Student: The target is a response regulatory domain-containing protein from unclassified Candidatus Rokubacteria: MAPLVLIVEDIEDNLILIKNLLELADFRVVEARDGREALAQAQAHHPDLILLDMSLPEIDGWTVARTLRQLPDFRSTRIVALTAHAMHGDREKTLEAGCDEFMTKPIDVPSFVPAVTKILEGQRG

The starting design is a 65-residue minibinder: PLPALDALFYRFREAKEAGESKARLEHYKDNFEYYADLLEAKGYDVTESREALEYMKEAIREYPN

Modelled complex:
């Protein structure tokens, strides 16, 4: 069965790019444009991996990650942080919130799907 | 899949208008070219995308930095 990825991104161009890359690689995709929707979609669909923008309106991505990790069903779900800034404190804050990896924006198209695939394979094992 | 090419082209143009680095413009152009090549290999018609790619290459050649 094809992996299911939840994309949490409030900027339409980023969402379109990521969705199309993943779908071309035969991933299944569900979308959320804010943190509240991300929590609802994650619980409704139980995705294999969550691509989570940290700079979400109202409920930020760190809070979303932290909330999901308090739920038993999401203890092992792969959460990959998307951030425009690889600032020092952000990496530590991201890992502390329960994210497994991070990727910087703008994403690198040639390496994006291979990176997502590697993360999923490494955690299924 | 063609909307993702449009998104990359749009981001290229925004970066150019904003005066971002030449390296950032090359990033979007390289990503655009890679994705267009991938779509062509899968049988999509990328003729218009190839024209957009030539525009991006020329714009980079003329870009001051």
């Amino acid at each position: 069965m094809a992996p299911l990825v939840l994309i949490v991104e409030d900027i339409e161009d980023n969402l379109i790019l990521i969705k199309n890359l993943l779908e071309l690689a035969d991933f299944r995709v569900v979308e959320a444009r804010d943190g509240r929707e991300a929590l609802a979609q994650a619980q409704a669909h139980h995705p294999d991996l969550i691509l989570l923008d940290m700079s979400l309106p109202e409920i930020d991505g760190w809070t979303v990650a932290r909330t999901l990790r308090q739920l038993p069903d999401f203890r092992s779900t792969r959460i990959v942080a998307l951030t425009a800034h690889a600032m020092h404190g952000d990496r530590e804050k991201t890992l502390e919130a329960g994210c497994d990896e991070f990727m910087t924006k703008p994403i690198d198209v040639p390496s994006f799907v291979p990176a997502v695939t590697k993360i999923l394979e490494g955690q299924r094992g | 899949p063609l909307p993702a090419l449009d998104a990359l082209f749009y981001r290229f143009r925004e970066a150019k208008e904003a005066g971002e680095s030449k390296a950032r413009l090359e990033h979007y152009k390289d990503n655009f070219e890679y994705y267009a090549d991938l779509l062509e290999a899968k049988g999509y018609d990328v003729t218009e995308s190839r024209e957009a790619l030539e525009y991006m290459k020329e714009a980079i050649r003329e870009y001051p930095n």

Where do they meet?

Tutor: The binder's first helix lies against target D13, L17 and N20. Its second covers target L21, L24, V109 and P110, plus the loop holding P106 and I107. All structures and effects on binding here are computed predictions, not measurements. Each mutant is compared with the parent, meaning the best design so far.

Student: True or false: A7->D would outperform the parent.

Tutor: False, it is predicted to underperform badly. Binder A7 rests against target D13, and the mutant has no reliable placement. Setting one carboxylate beside another probably causes repulsion.

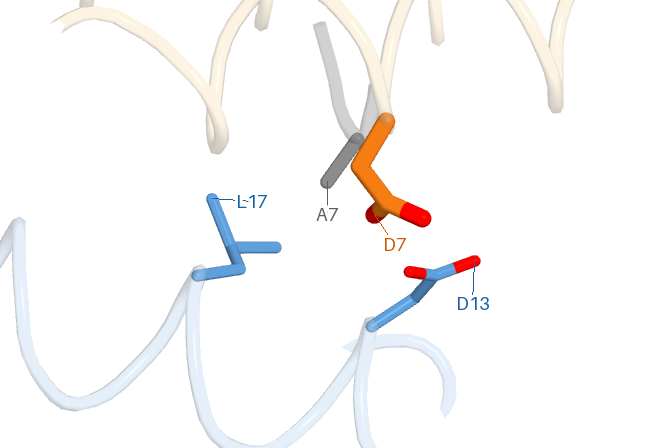
A7->D near target D13 and L17, with the old side chain gray, the new one orange and target residues blue. Dashes in these pictures mark polar contacts in a single prediction; the discussion ignores those that don't recur across predictions.

Student: I'm deciding whether to order Y34->I. Does it bind better or worse?

Tutor: Far worse, by prediction. Binder Y34 lies against target V109 and P110, and with isoleucine no convincing complex emerges. The shorter, branched side chain may cover that patch less well than a ring.

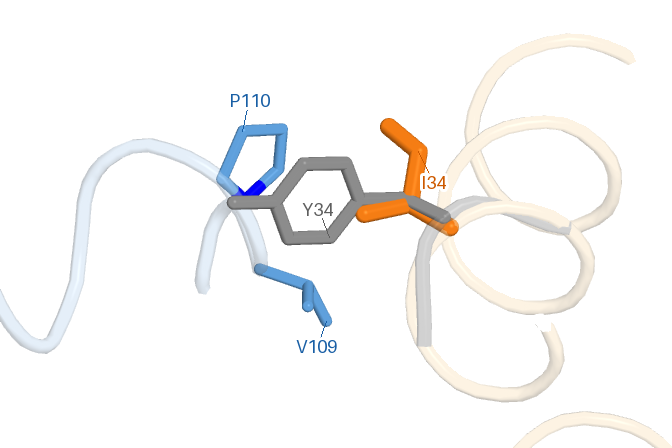
Y34->I beside target V109 and P110.

Student: Will Y34->K let the binder engage more strongly?

Tutor: No, it is expected to bind less strongly, and its placement is uncertain. Lysine's flexible, charged chain seems a poor replacement for a ring over nonpolar target V109 and P110.

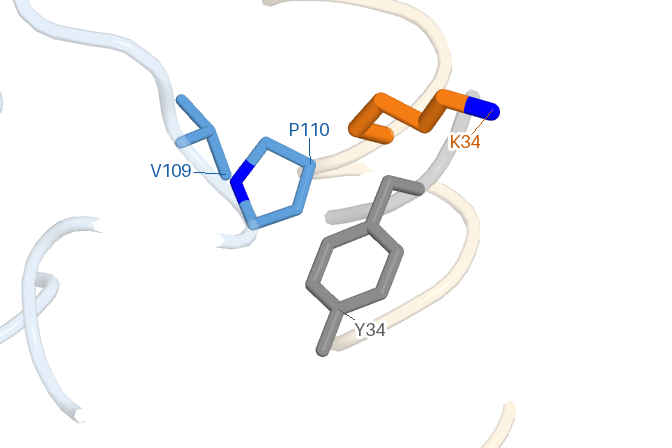
Y34->K beside target V109 and P110.

Student: How does R11->N fare?

Tutor: About equally in the predictions, so the parent stays. Either side chain only grazes target D13 and N14. Elsewhere, binder H27 loses its hydrogen bond to target I107 and binder Y35 leaves target V109, while binder E14 is no longer near the like-charged target D13. Those changes may offset each other.

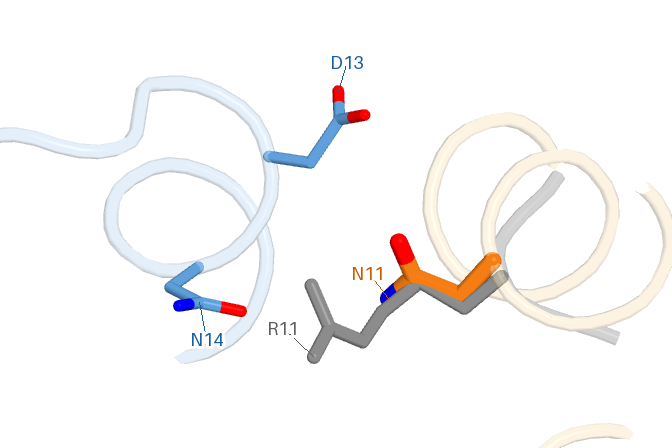
R11->N near target D13 and N14.

Student: How would you describe the impact of L8->K on binding?

Tutor: Strongly negative, as modelled. Binder L8 sits against target L17, and the mutant finds no dependable pose. Burying a charge against that leucine is probably costly.

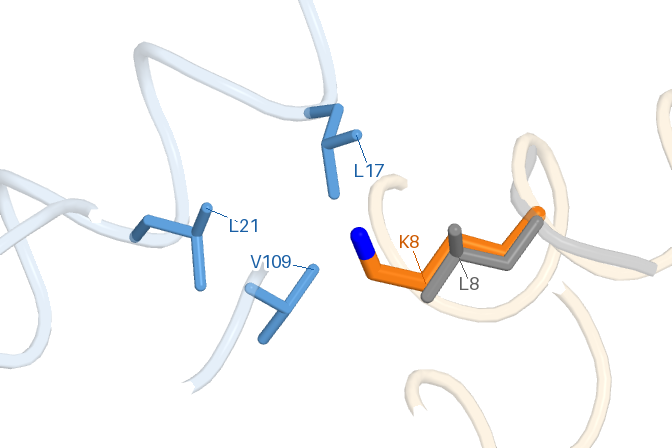
L8->K laid onto the parent's pose, with target L17, L21 and V109.

Student: Can I order Y34->W without worrying about losing binding?

Tutor: Yes, predicted binding improves greatly, and this mutant becomes the parent. Tryptophan keeps tyrosine's contacts with target V109 and P110, although binder L39 leaves target L24. Given the isoleucine and lysine results, I infer that this patch prefers a broad aromatic face, a common partner for proline.

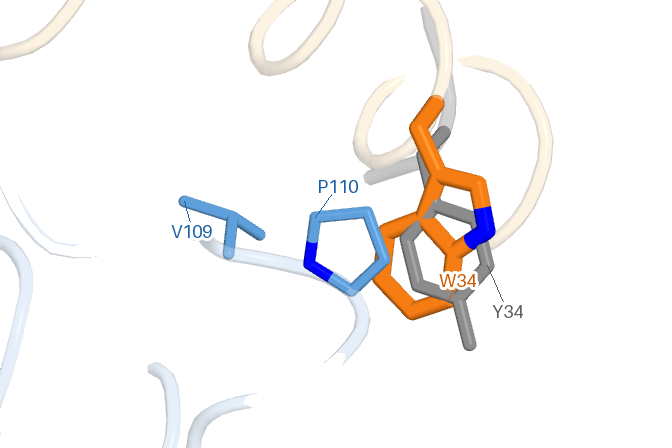
Y34->W beside target V109 and P110.

Student: True or false: Y35->W would outperform this parent.

Tutor: False, it is predicted to fall far behind. Binder Y35 fits among target L21, L24 and V109, whereas the mutant cannot be placed with confidence. This more enclosed spot may lack room for a double ring.

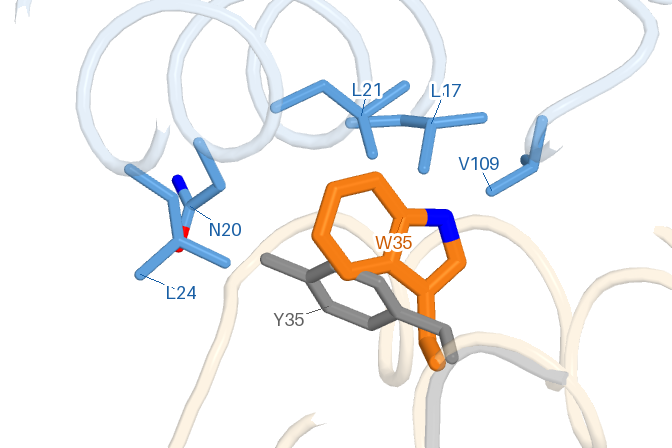
Y35->W laid onto the parent's pose, with target L17, N20, L21, L24 and V109.

Student: If I order L2->V, should I expect better or worse binding?

Tutor: Worse; computed binding drops sharply. Both residues, early in the first helix, merely brush target N20. Binder N31 trades a hydrogen bond to the backbone of target V109 for one to I107, but the contacts don't clearly explain so large a loss.

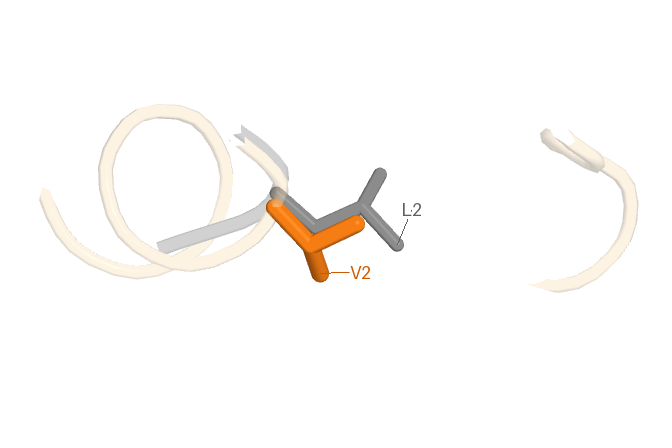
L2->V, with no target residue close enough to be drawn.

Student: Will R11->G + H27->Q make the binder hold on more strongly?

Tutor: No, less strongly, the prediction says. In this parent R11 leans on target D13, a contact glycine loses. Binder H27 meets target P106 and hydrogen-bonds to the I107 backbone, while glutamine only skims P106. Binder N31 gains a bond to I107, but binder L8 and Y10 lose target V109 and D13, respectively. Thinner packing may be responsible, through either substitution or both.

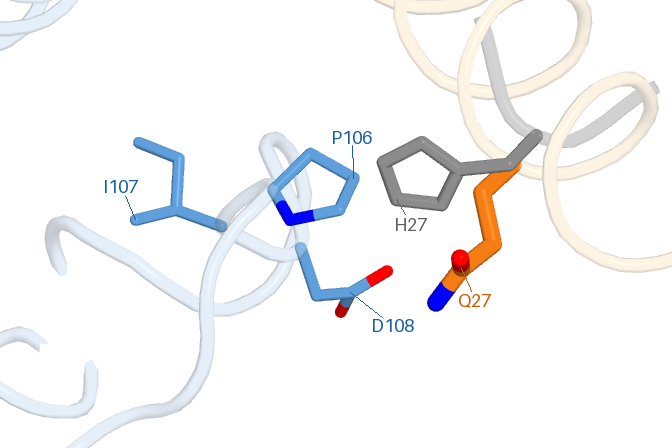
H27->Q beside target P106, I107 and D108.

Student: How does P1->N + L38->W fare against the parent?

Tutor: It is predicted to fare much worse. Binder P1, at the chain's tip, lightly touches target N20, and asparagine makes no lasting contact. Binder W38 presses on target L24, which leucine only grazed, but binder K42 loses its own contact there. The ring may displace K42, though the two substitutions' effects can't be separated.

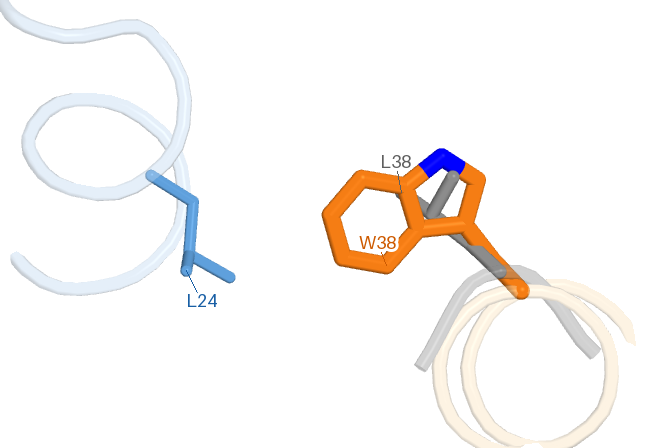
L38->W beside target L24.

Student: What is the impact of L8->P + Y28->L?

Tutor: Very negative, by prediction. In the parent, L8 contacts target L17 and V109, and Y28 contacts target P106; the mutant has no trustworthy pose. Proline may disrupt the first helix, and leucine removes a ring from beside P106. Either could matter.

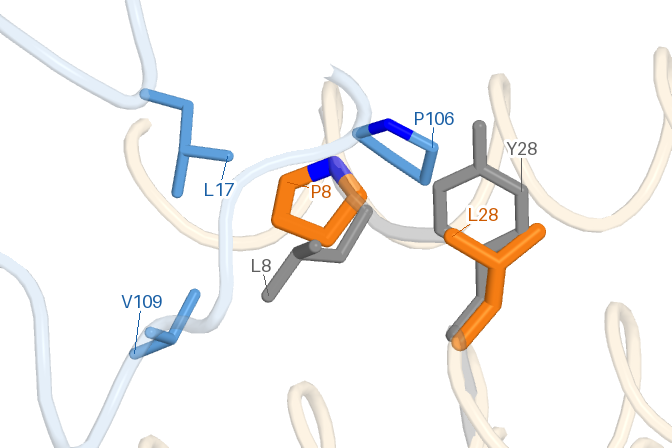
L8->P + Y28->L laid onto the parent's pose, with target L17, P106 and V109.

Student: Can I order S21->P + I60->V without risking binding?

Tutor: Yes, binding is expected to improve, and both substitutions carry forward. Binder position 21 is in a loop and 60 is in the third helix, and neither steadily touches the target before or after. The contacts don't explain the gain. A stiffer loop or altered internal packing is possible.

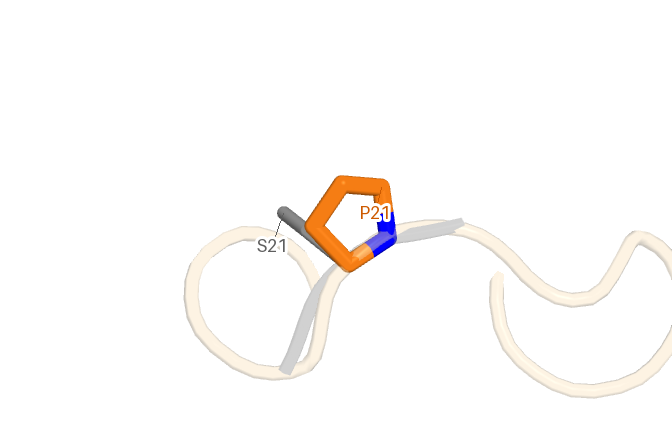
S21->P, with no target residue near enough to be drawn.

Student: True or false: A4->I + K42->D would beat the new parent.

Tutor: False, its modelled binding is far poorer. Binder A4 nestles against target L17 and N20, and binder K42 against target L24; the mutant has no clear docking position. Isoleucine may crowd the first spot, while aspartate lacks lysine's long hydrocarbon stretch for the second.

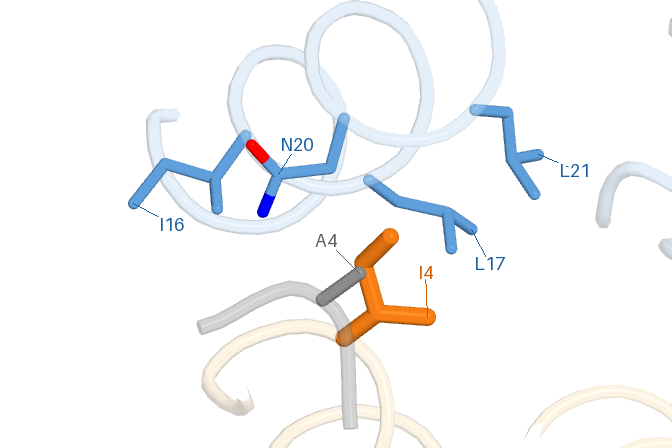
A4->I near target I16, L17, N20 and L21.

Student: I'm considering ordering R11->L. Better or worse?

Tutor: Better; predicted binding improves, making this the parent. Leucine rests against target D13 as arginine did, and binder A7 gains contact with target L17. Since asparagine also removed the charge, without benefit in an earlier parent, leucine's nonpolar shape or its preference for helices is the likelier reason.

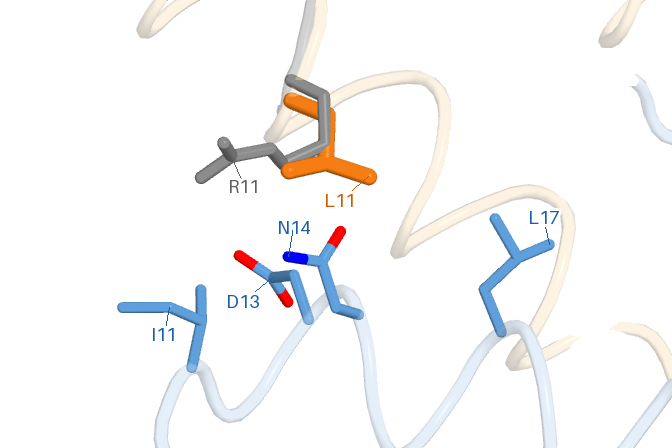
R11->L near target I11, D13, N14 and L17.

Student: Will A4->L let the binder engage more strongly?

Tutor: No, far less strongly, as computed. Leucine keeps alanine's contacts with target L17 and N20 and adds L21, while binder H27 gains target D108. However, binder A7 loses target D13, and binder Y35 loses target L21 and V109. The extra bulk seems to disturb the neighboring packing.

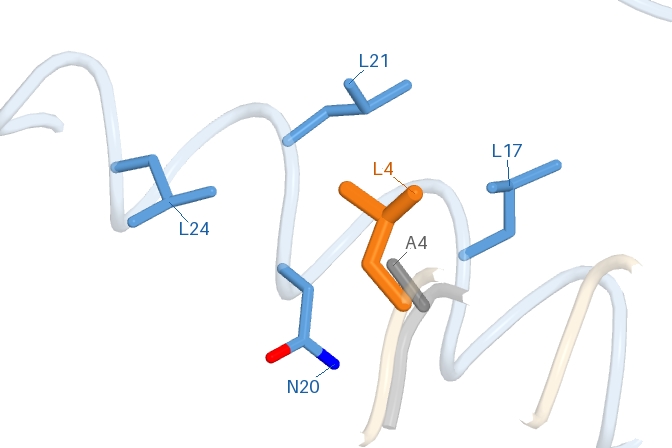
A4->L near target L17, N20, L21 and L24.

Student: How does R24->V + N31->W fare?

Tutor: Much worse in the predictions. Binder R24 lies against target P106, and binder N31 both touches target V109 and hydrogen-bonds to its backbone. No credible complex emerges for the mutant. Valine may not reach P106, and tryptophan may be too large for asparagine's place, but neither is tested alone.

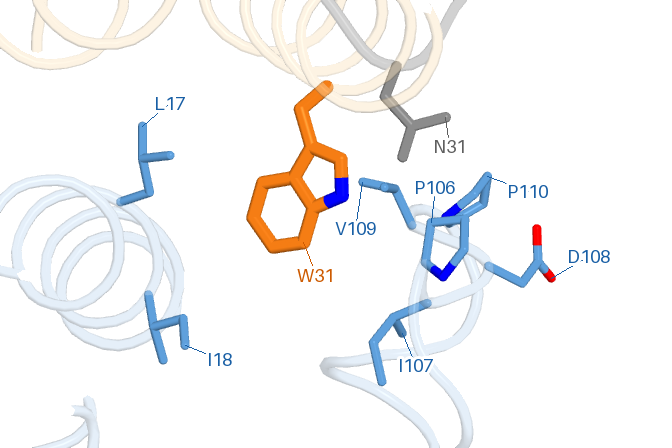
N31->W among target L17, I18, P106, I107, D108, V109 and P110.

Student: Which design is best overall?

Tutor: The one carrying R11->L + S21->P + Y34->W + I60->V. Its interface is confidently modelled, and it is predicted to bind far better than the start: PLPALDALFYLFREAKEAGEPKARLEHYKDNFEWYADLLEAKGYDVTESREALEYMKEAVREYPN

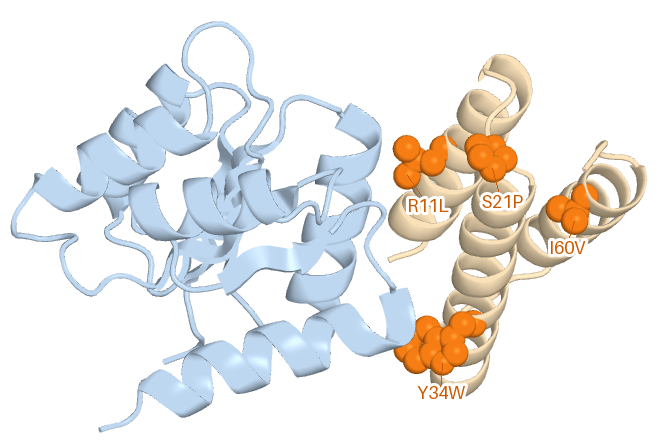
The final complex, with the target pale blue, the binder pale orange and side chains that differ from the start as orange spheres.

Student: So what does this target want from a binder?

Tutor: The predictions favor closely fitted, mostly nonpolar side chains on two helices. On the binder's first helix, that means small A4 against target L17 and N20, A7 against target D13, I16 and L17, L8 against target L17 and V109, and L11 beside target D13.

On the second, they favor broad W34 over target V109 and P110, and Y35 among target L21, L24 and V109. Binder R24, H27 and Y28 gather around target P106, binder H27 and N31 hydrogen-bond to the target backbone, and binder K42 covers target L24. These five are changed only in double mutants, so their individual importance is less certain. Away from the interface, binder P21 and V60 are favored as a pair.

The predictions argue against an acid at binder position 7, lysine at 8, giving up the ring at 34, and extra bulk at 4 or 35. They also favor keeping L2, despite its slight contact with the target.